# Designing a minibinder against Immunity protein Imm1

A phenylalanine sits beside a proline in a loop of our target, Immunity protein Imm1 from Actinomycetes. Facing it is a helical minibinder of 66 residues.

Target sequence: MTIPMLQALEADGTPWDDPTEEQLHDLLANMTLTWRFVIVRRLDLEPADQHYMQVHLNDDLSYQLEYREGGPDKHFQACFDTRDQGPFAVEPVAEVLRDWAFGRSSWRQALPWVPFTALPQPGSRVTLP

Starting binder: QTLEERVLNASDDPRTKQALKKFVIMVSQALELRTEEASSDEEKEEARRIYEEQLERLIELLRARQ

All structures and outcomes here are computed, not measured, so real binding may differ. Each step makes one or more swaps in the incumbent, the best design so far, and is judged against it. Swaps always name binder residues and are dropped unless stated otherwise.

## Ile25Leu+Leu33Tyr

Problem: On binder helix 2, Ile25 grazes target Thr32 and Leu33 rests against target Asp59. Does Ile25Leu+Leu33Tyr weaken or strengthen the predicted association?

Solution: It weakens it greatly. Leu25 has no lasting contact, Tyr33 only brushes target Leu33, Thr34 and Arg36, and binder Gln29 loses its hold on target Leu33. The bulky ring may crowd that loop, though neither swap is tested alone.

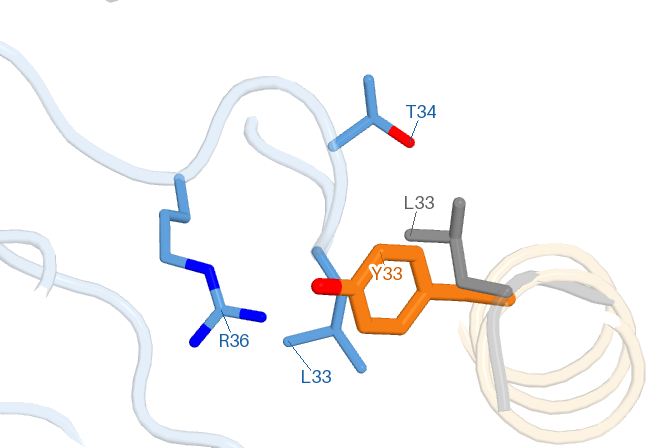
Leu33Tyr, with the old side chain gray, the new one orange, and target Leu33, Thr34 and Arg36 blue. The close-ups each come from a single predicted structure, whose polar contacts are dashed; the discussion ignores those that don't recur across predictions.

## Lys22Asn

Problem: Binder Lys22, on helix 2, skims target Ala29, Asn30 and Thr32. Does Lys22Asn disrupt the modelled association?

Solution: No, it promotes it, and the swap is kept. Asn22 hydrogen-bonds to the backbone of target Ala29, although binder Val27 leaves target Leu61. A short amide probably meets this backbone more readily than a long, flexible lysine.

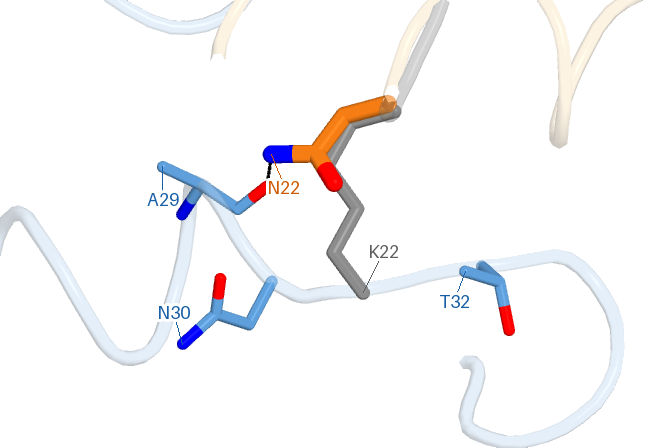
Lys22Asn beside target Ala29, Asn30 and Thr32.

## Gln29Tyr+Ala30Arg

Problem: Further along helix 2, binder Gln29 lies against target Leu33, hydrogen-bonding to its backbone and to target Thr34. Binder Ala30 touches target Leu61. Is Gln29Tyr+Ala30Arg expected to compromise binding?

Solution: Yes, severely. The binder can no longer be placed reliably. Lost hydrogen bonds or added bulk could be responsible.

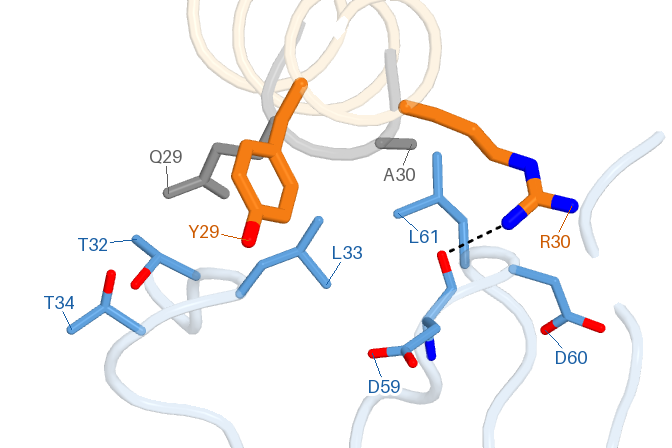
Gln29Tyr+Ala30Arg with target Leu33, Thr34, Asp59 and Leu61.

## Ala19Tyr

Problem: Binder Ala19, on helix 2, touches target Phe88. With Ala19Tyr, is predicted binding tightened or loosened?

Solution: Tightened, and the swap joins the incumbent. Tyr19 lies against target Pro87, Phe88 and Glu91 and hydrogen-bonds to His25 and Glu91, while binder Val27 regains target Leu61. The ring likely fills space that alanine leaves empty, carrying its hydroxyl to polar partners.

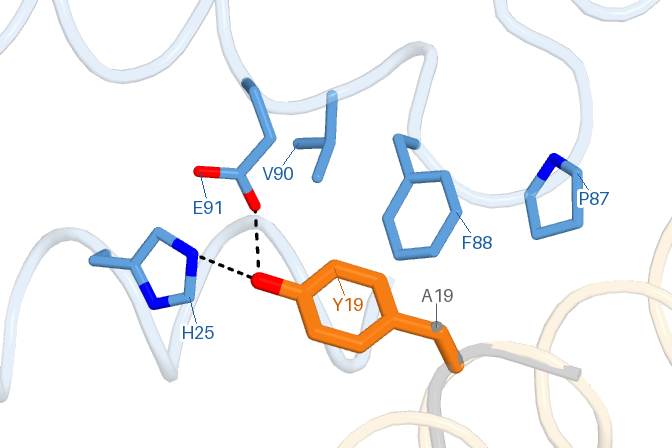
Ala19Tyr among target His25, Pro87, Phe88, Val90 and Glu91.

## Gln29Ile

Problem: Binder Gln29 still hydrogen-bonds to target Leu33 and Thr34. Which tag fits the prediction for Gln29Ile: better, worse or tie?

Solution: Worse, by far. The binder docks differently, with Ile29 against target Arg41 and Tyr52. Isoleucine's side chain cannot hydrogen-bond, which probably costs the original arrangement an anchor.

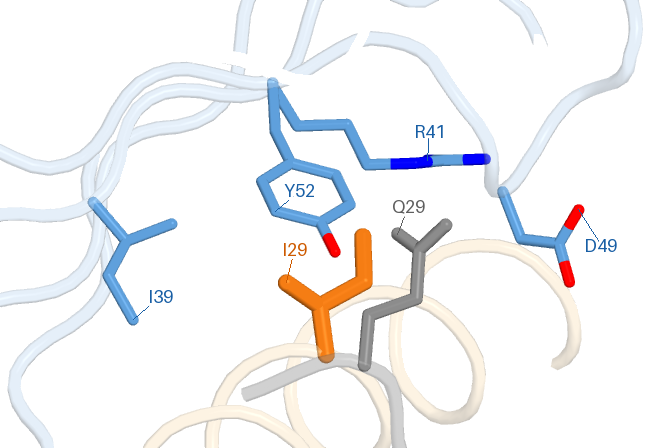
Gln29Ile with target Ile39, Arg41, Asp49 and Tyr52.

## Gln29Leu

Problem: Leucine is close in size to binder Gln29, the partner of target Leu33 and Thr34. In your view, is Gln29Leu a gain or a loss?

Solution: A large predicted loss, with no dependable placement of the binder. Size alone apparently cannot stand in for the polar tip.

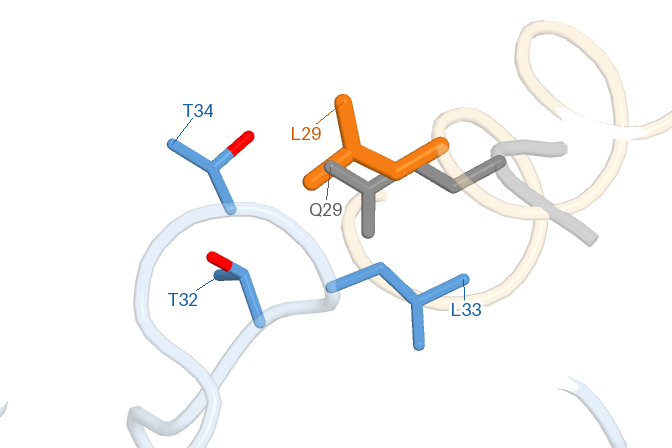
Gln29Leu with target Thr32, Leu33 and Thr34.

## Ile25Val

Problem: Binder Ile25 now rests on target Thr32. Does Ile25Val weaken or strengthen the computed association?

Solution: Neither, so Ile25 stays. Valine keeps the contact, and binder Asn22 adds one with target Asn30. A smaller branched hydrophobe seems sufficient here.

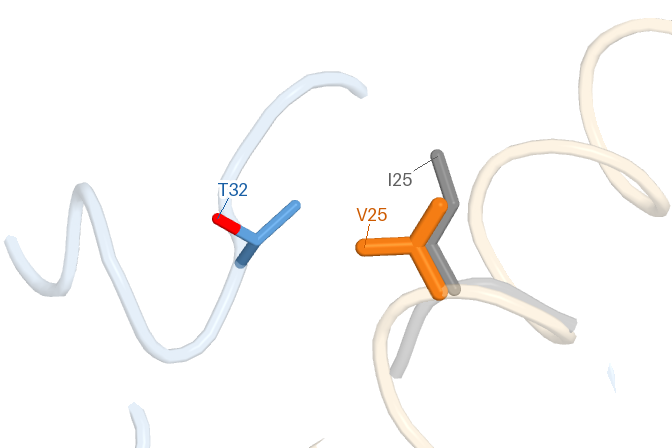
Ile25Val beside target Thr32.

## Thr16Trp

Problem: Binder Thr16, early in helix 2, just reaches target Phe88. Does Thr16Trp disrupt the predicted association?

Solution: Yes, badly. Trp16 packs against Phe88, while binder Val27 loses target Leu61. These contacts hardly explain so large a drop; perhaps the big ring displaces the helix.

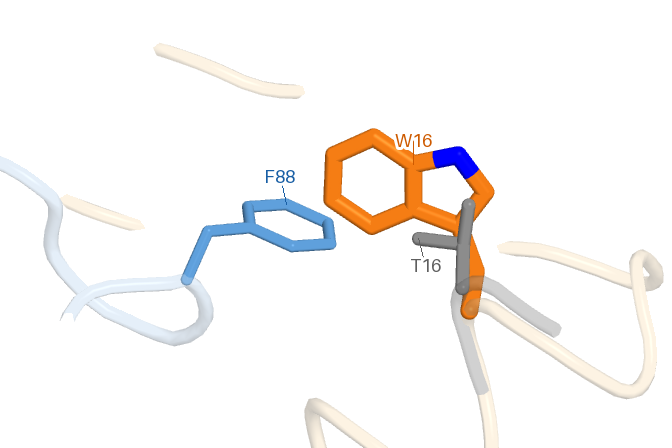
Thr16Trp beside target Phe88.

## Phe23Asp+Gln29His

Problem: On helix 2, binder Phe23 covers target Gly86 and Pro87, while binder Gln29 holds target Leu33 and Thr34. Does Phe23Asp+Gln29His compromise modelled binding?

Solution: Yes, heavily, and no trustworthy complex emerges. Aspartate probably suits the proline's nonpolar ring poorly, and histidine may miss glutamine's hydrogen bonds, but their effects cannot be separated.

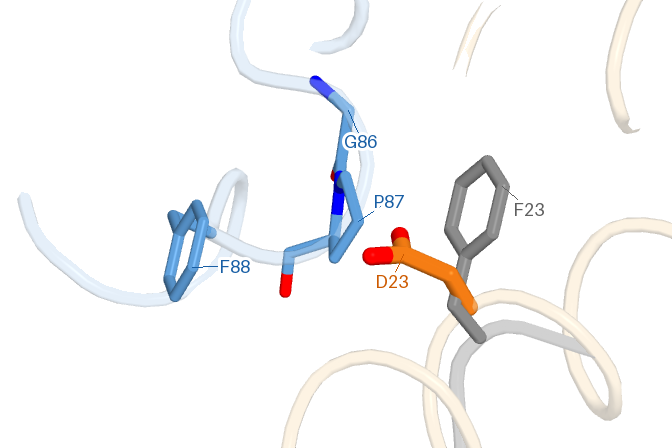
Phe23Asp with target Gly86, Pro87 and Phe88.

## Ile25Asn

Problem: Return to binder Ile25, which leans on target Thr32. With Ile25Asn, is predicted binding tightened or loosened?

Solution: Loosened, sharply. Asn25 scarcely reaches Thr32, and binder Val27 slips off target Leu61. Since valine is tolerated, the position seems to want a nonpolar side chain branched near the backbone.

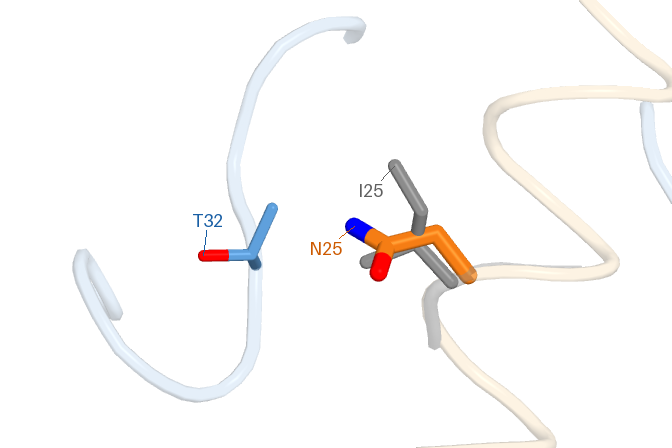
Ile25Asn beside target Thr32.

## Val27Gln+Leu58Ser

Problem: Binder Val27, on helix 2, touches target Leu61, and binder Leu58, on helix 3, touches target Pro87. Is Val27Gln+Leu58Ser predicted to be better, worse or a tie?

Solution: Better, and both swaps carry forward. Gln27 only grazes Leu61, and Ser58 keeps Pro87. The gains lie elsewhere: binder Arg15 meets target His25, binder Gln18 hydrogen-bonds to target Asn30, and binder Tyr19 reaches target Ala29. The pair may let helix 2 settle more snugly, but neither swap can be credited alone.

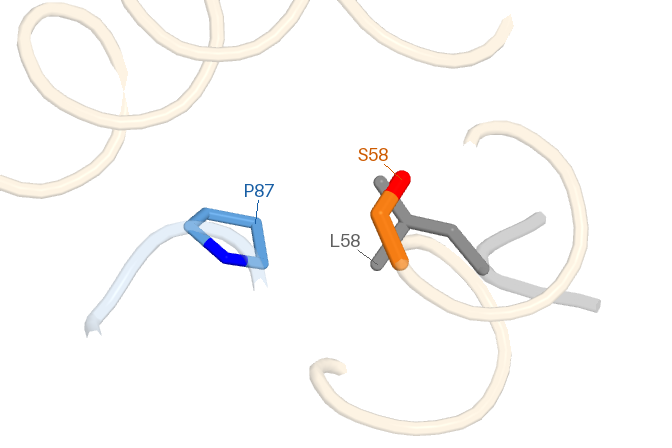
Leu58Ser beside target Pro87.

## Met26Leu

Problem: Binder Met26, midway along helix 2, touches target Thr32, Leu57 and Leu61. Would you call Met26Leu a gain or a loss?

Solution: The prediction is a wash, so Met26 stays. Leucine keeps Thr32 and Leu61 but misses Leu57, suggesting that methionine's extra reach is dispensable.

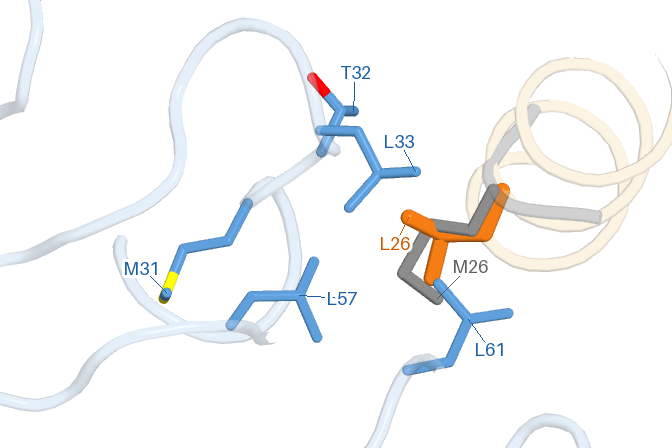
Met26Leu among target Thr32, Leu57 and Leu61.

## Tyr19Thr+Gln29Lys

Problem: Binder Tyr19 bridges target His25 and Glu91 beside Pro87 and Phe88, and binder Gln29 holds target Leu33 and Thr34. Does Tyr19Thr+Gln29Lys weaken or strengthen the modelled association?

Solution: It weakens it drastically. Thr19 still touches Pro87 and Phe88, and Lys29 touches target Leu33, but both positions lose their hydrogen bonds, as does binder Gln18 with target Asn30. Either swap, or both, could account for the drop.

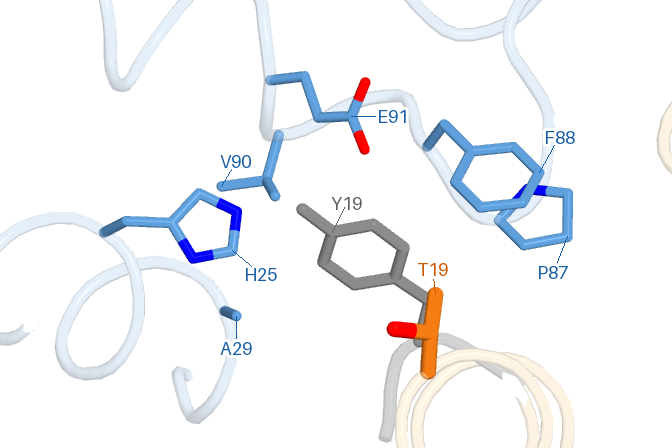
Tyr19Thr among target His25, Pro87, Phe88 and Glu91.

## Gln29Glu

Problem: The amide of binder Gln29 bonds to the target's Leu33 backbone and to Thr34. Does Gln29Glu disrupt the predicted association?

Solution: No, it is essentially unaffected, and the incumbent stands. Glu29 keeps those bonds and adds one to the Thr34 backbone, while binder Leu61 meets target Phe88. What seems to matter is an oxygen that accepts hydrogen bonds at glutamine's reach.

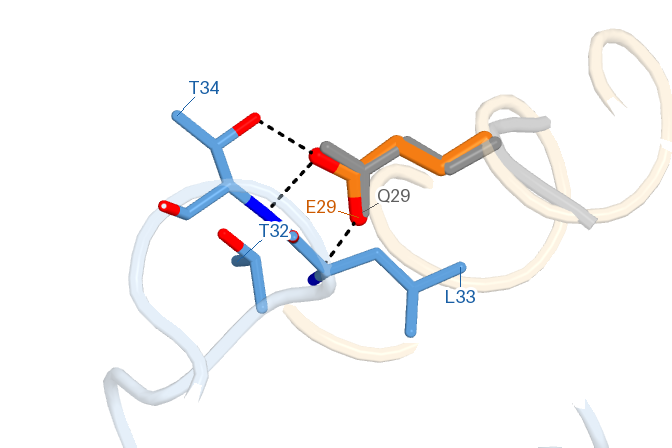
Gln29Glu with target Thr32, Leu33 and Thr34.

## Gln29Ser+Leu33Arg

Problem: Binder Gln29 engages target Leu33 and Thr34, and the binder's own Leu33 touches target Asp59. Is Gln29Ser+Leu33Arg expected to compromise binding?

Solution: Yes, greatly. Arg33 hydrogen-bonds to the Asp59 backbone, but Ser29 merely touches target Leu33, and binder Asn22 loses a bond to the backbone of target Met31. Serine is probably too short for the loop, although arginine may share the blame.

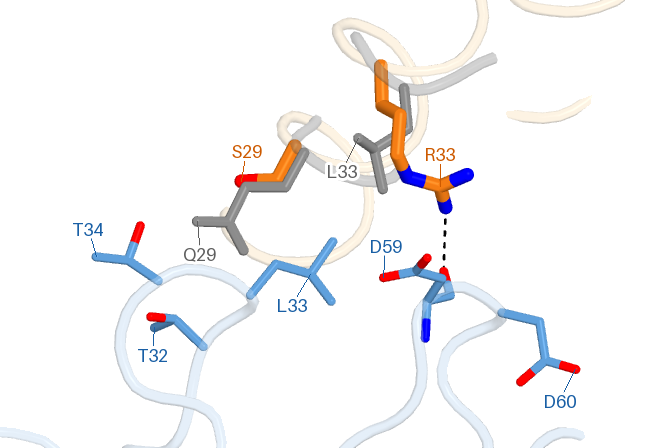
Gln29Ser+Leu33Arg with target Leu33, Thr34 and Asp59.

## Gln29Val+Leu62Val

Problem: Binder Gln29 bonds to target Leu33 and Thr34, while binder Leu62, on helix 3, touches target Phe88. With Gln29Val+Leu62Val, is computed binding tightened or loosened?

Solution: Loosened. Val62 keeps Phe88, and Val29 touches target Leu33 without hydrogen bonds. Binder Asn22 and Ile25 also lose contacts. The missing polar tip is a plausible cause, though this pair does not isolate it.

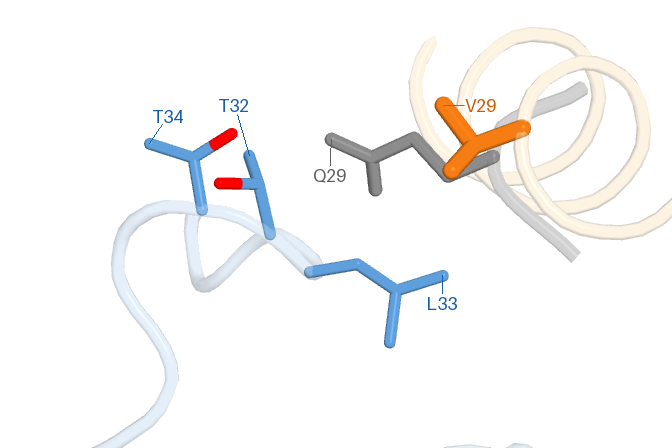
Gln29Val with target Thr32, Leu33 and Thr34.

## Gln29Trp+Arg65Tyr

Problem: Binder Arg65, on helix 3, lies against target Phe88 and forms a salt bridge with Glu91; binder Gln29 holds target Leu33 and Thr34. How would you tag Gln29Trp+Arg65Tyr: better, worse or tie?

Solution: Much worse, as modelled. Trp29 rests on target Thr32 and Leu33 without hydrogen bonds, and Tyr65 finds no stable partner. Giving up polar links at two separate parts of the site likely explains the fall.

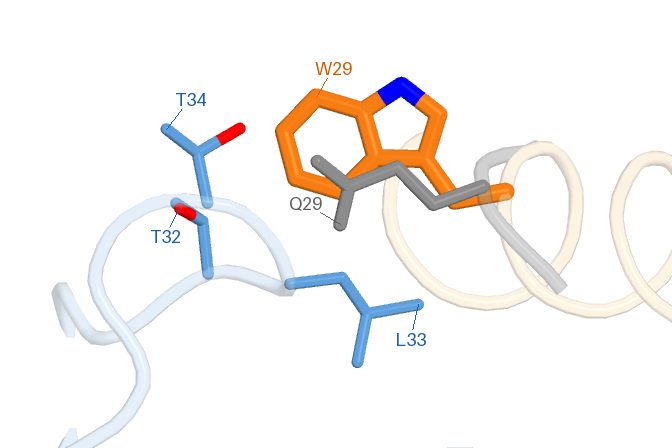
Gln29Trp with target Thr32, Leu33 and Thr34.

## Ser58Asp

Problem: Binder Ser58 sits against target Pro87. Is Ser58Asp a gain or a loss, in your view?

Solution: A predicted loss. Asp58 keeps Pro87, and binder Arg57 gains a bond to the backbone of target Arg83. However, binder Arg15 leaves target His25, binder Tyr19 leaves target Ala29 and Val90, and binder Glu37 nears the like-charged target Asp59. The new charge may shift the binder on this acidic surface.

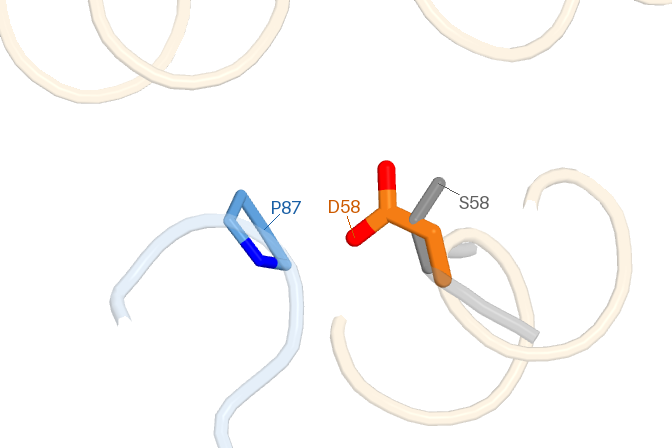
Ser58Asp beside target Pro87.

## What Imm1 wants from a binder

The best design carries Ala19Tyr+Lys22Asn+Val27Gln+Leu58Ser and is predicted to be far better than the start.

Final binder: QTLEERVLNASDDPRTKQYLKNFVIMQSQALELRTEEASSDEEKEEARRIYEEQLERSIELLRARQ

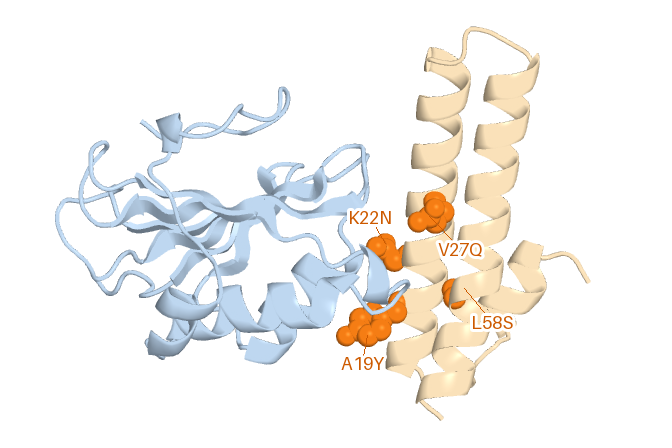
The final complex, with the target pale blue, the binder pale orange and side chains that differ from the start as orange spheres.

The predictions favor an interface carried by binder helix 2. Position 19 wants tyrosine, spanning target His25 and Glu91, and position 22 wants asparagine against the target backbone. Position 29 wants glutamine or glutamate to hydrogen-bond with target Leu33 and Thr34. Between them, nonpolar side chains do well: isoleucine or valine at 25, methionine or leucine at 26, and probably phenylalanine at 23.

On helix 3, the favored design sets binder Ser58 against target Pro87, a benefit seen only together with binder Gln27. Binder Leu62 and Arg65 meet target Phe88, with the arginine also pairing with target Glu91.

The predictions argue against tryptophan at binder position 16, asparagine at 25, aspartate at 58 and, most consistently, any side chain at 29 that gives up the hydrogen bonds to the target loop.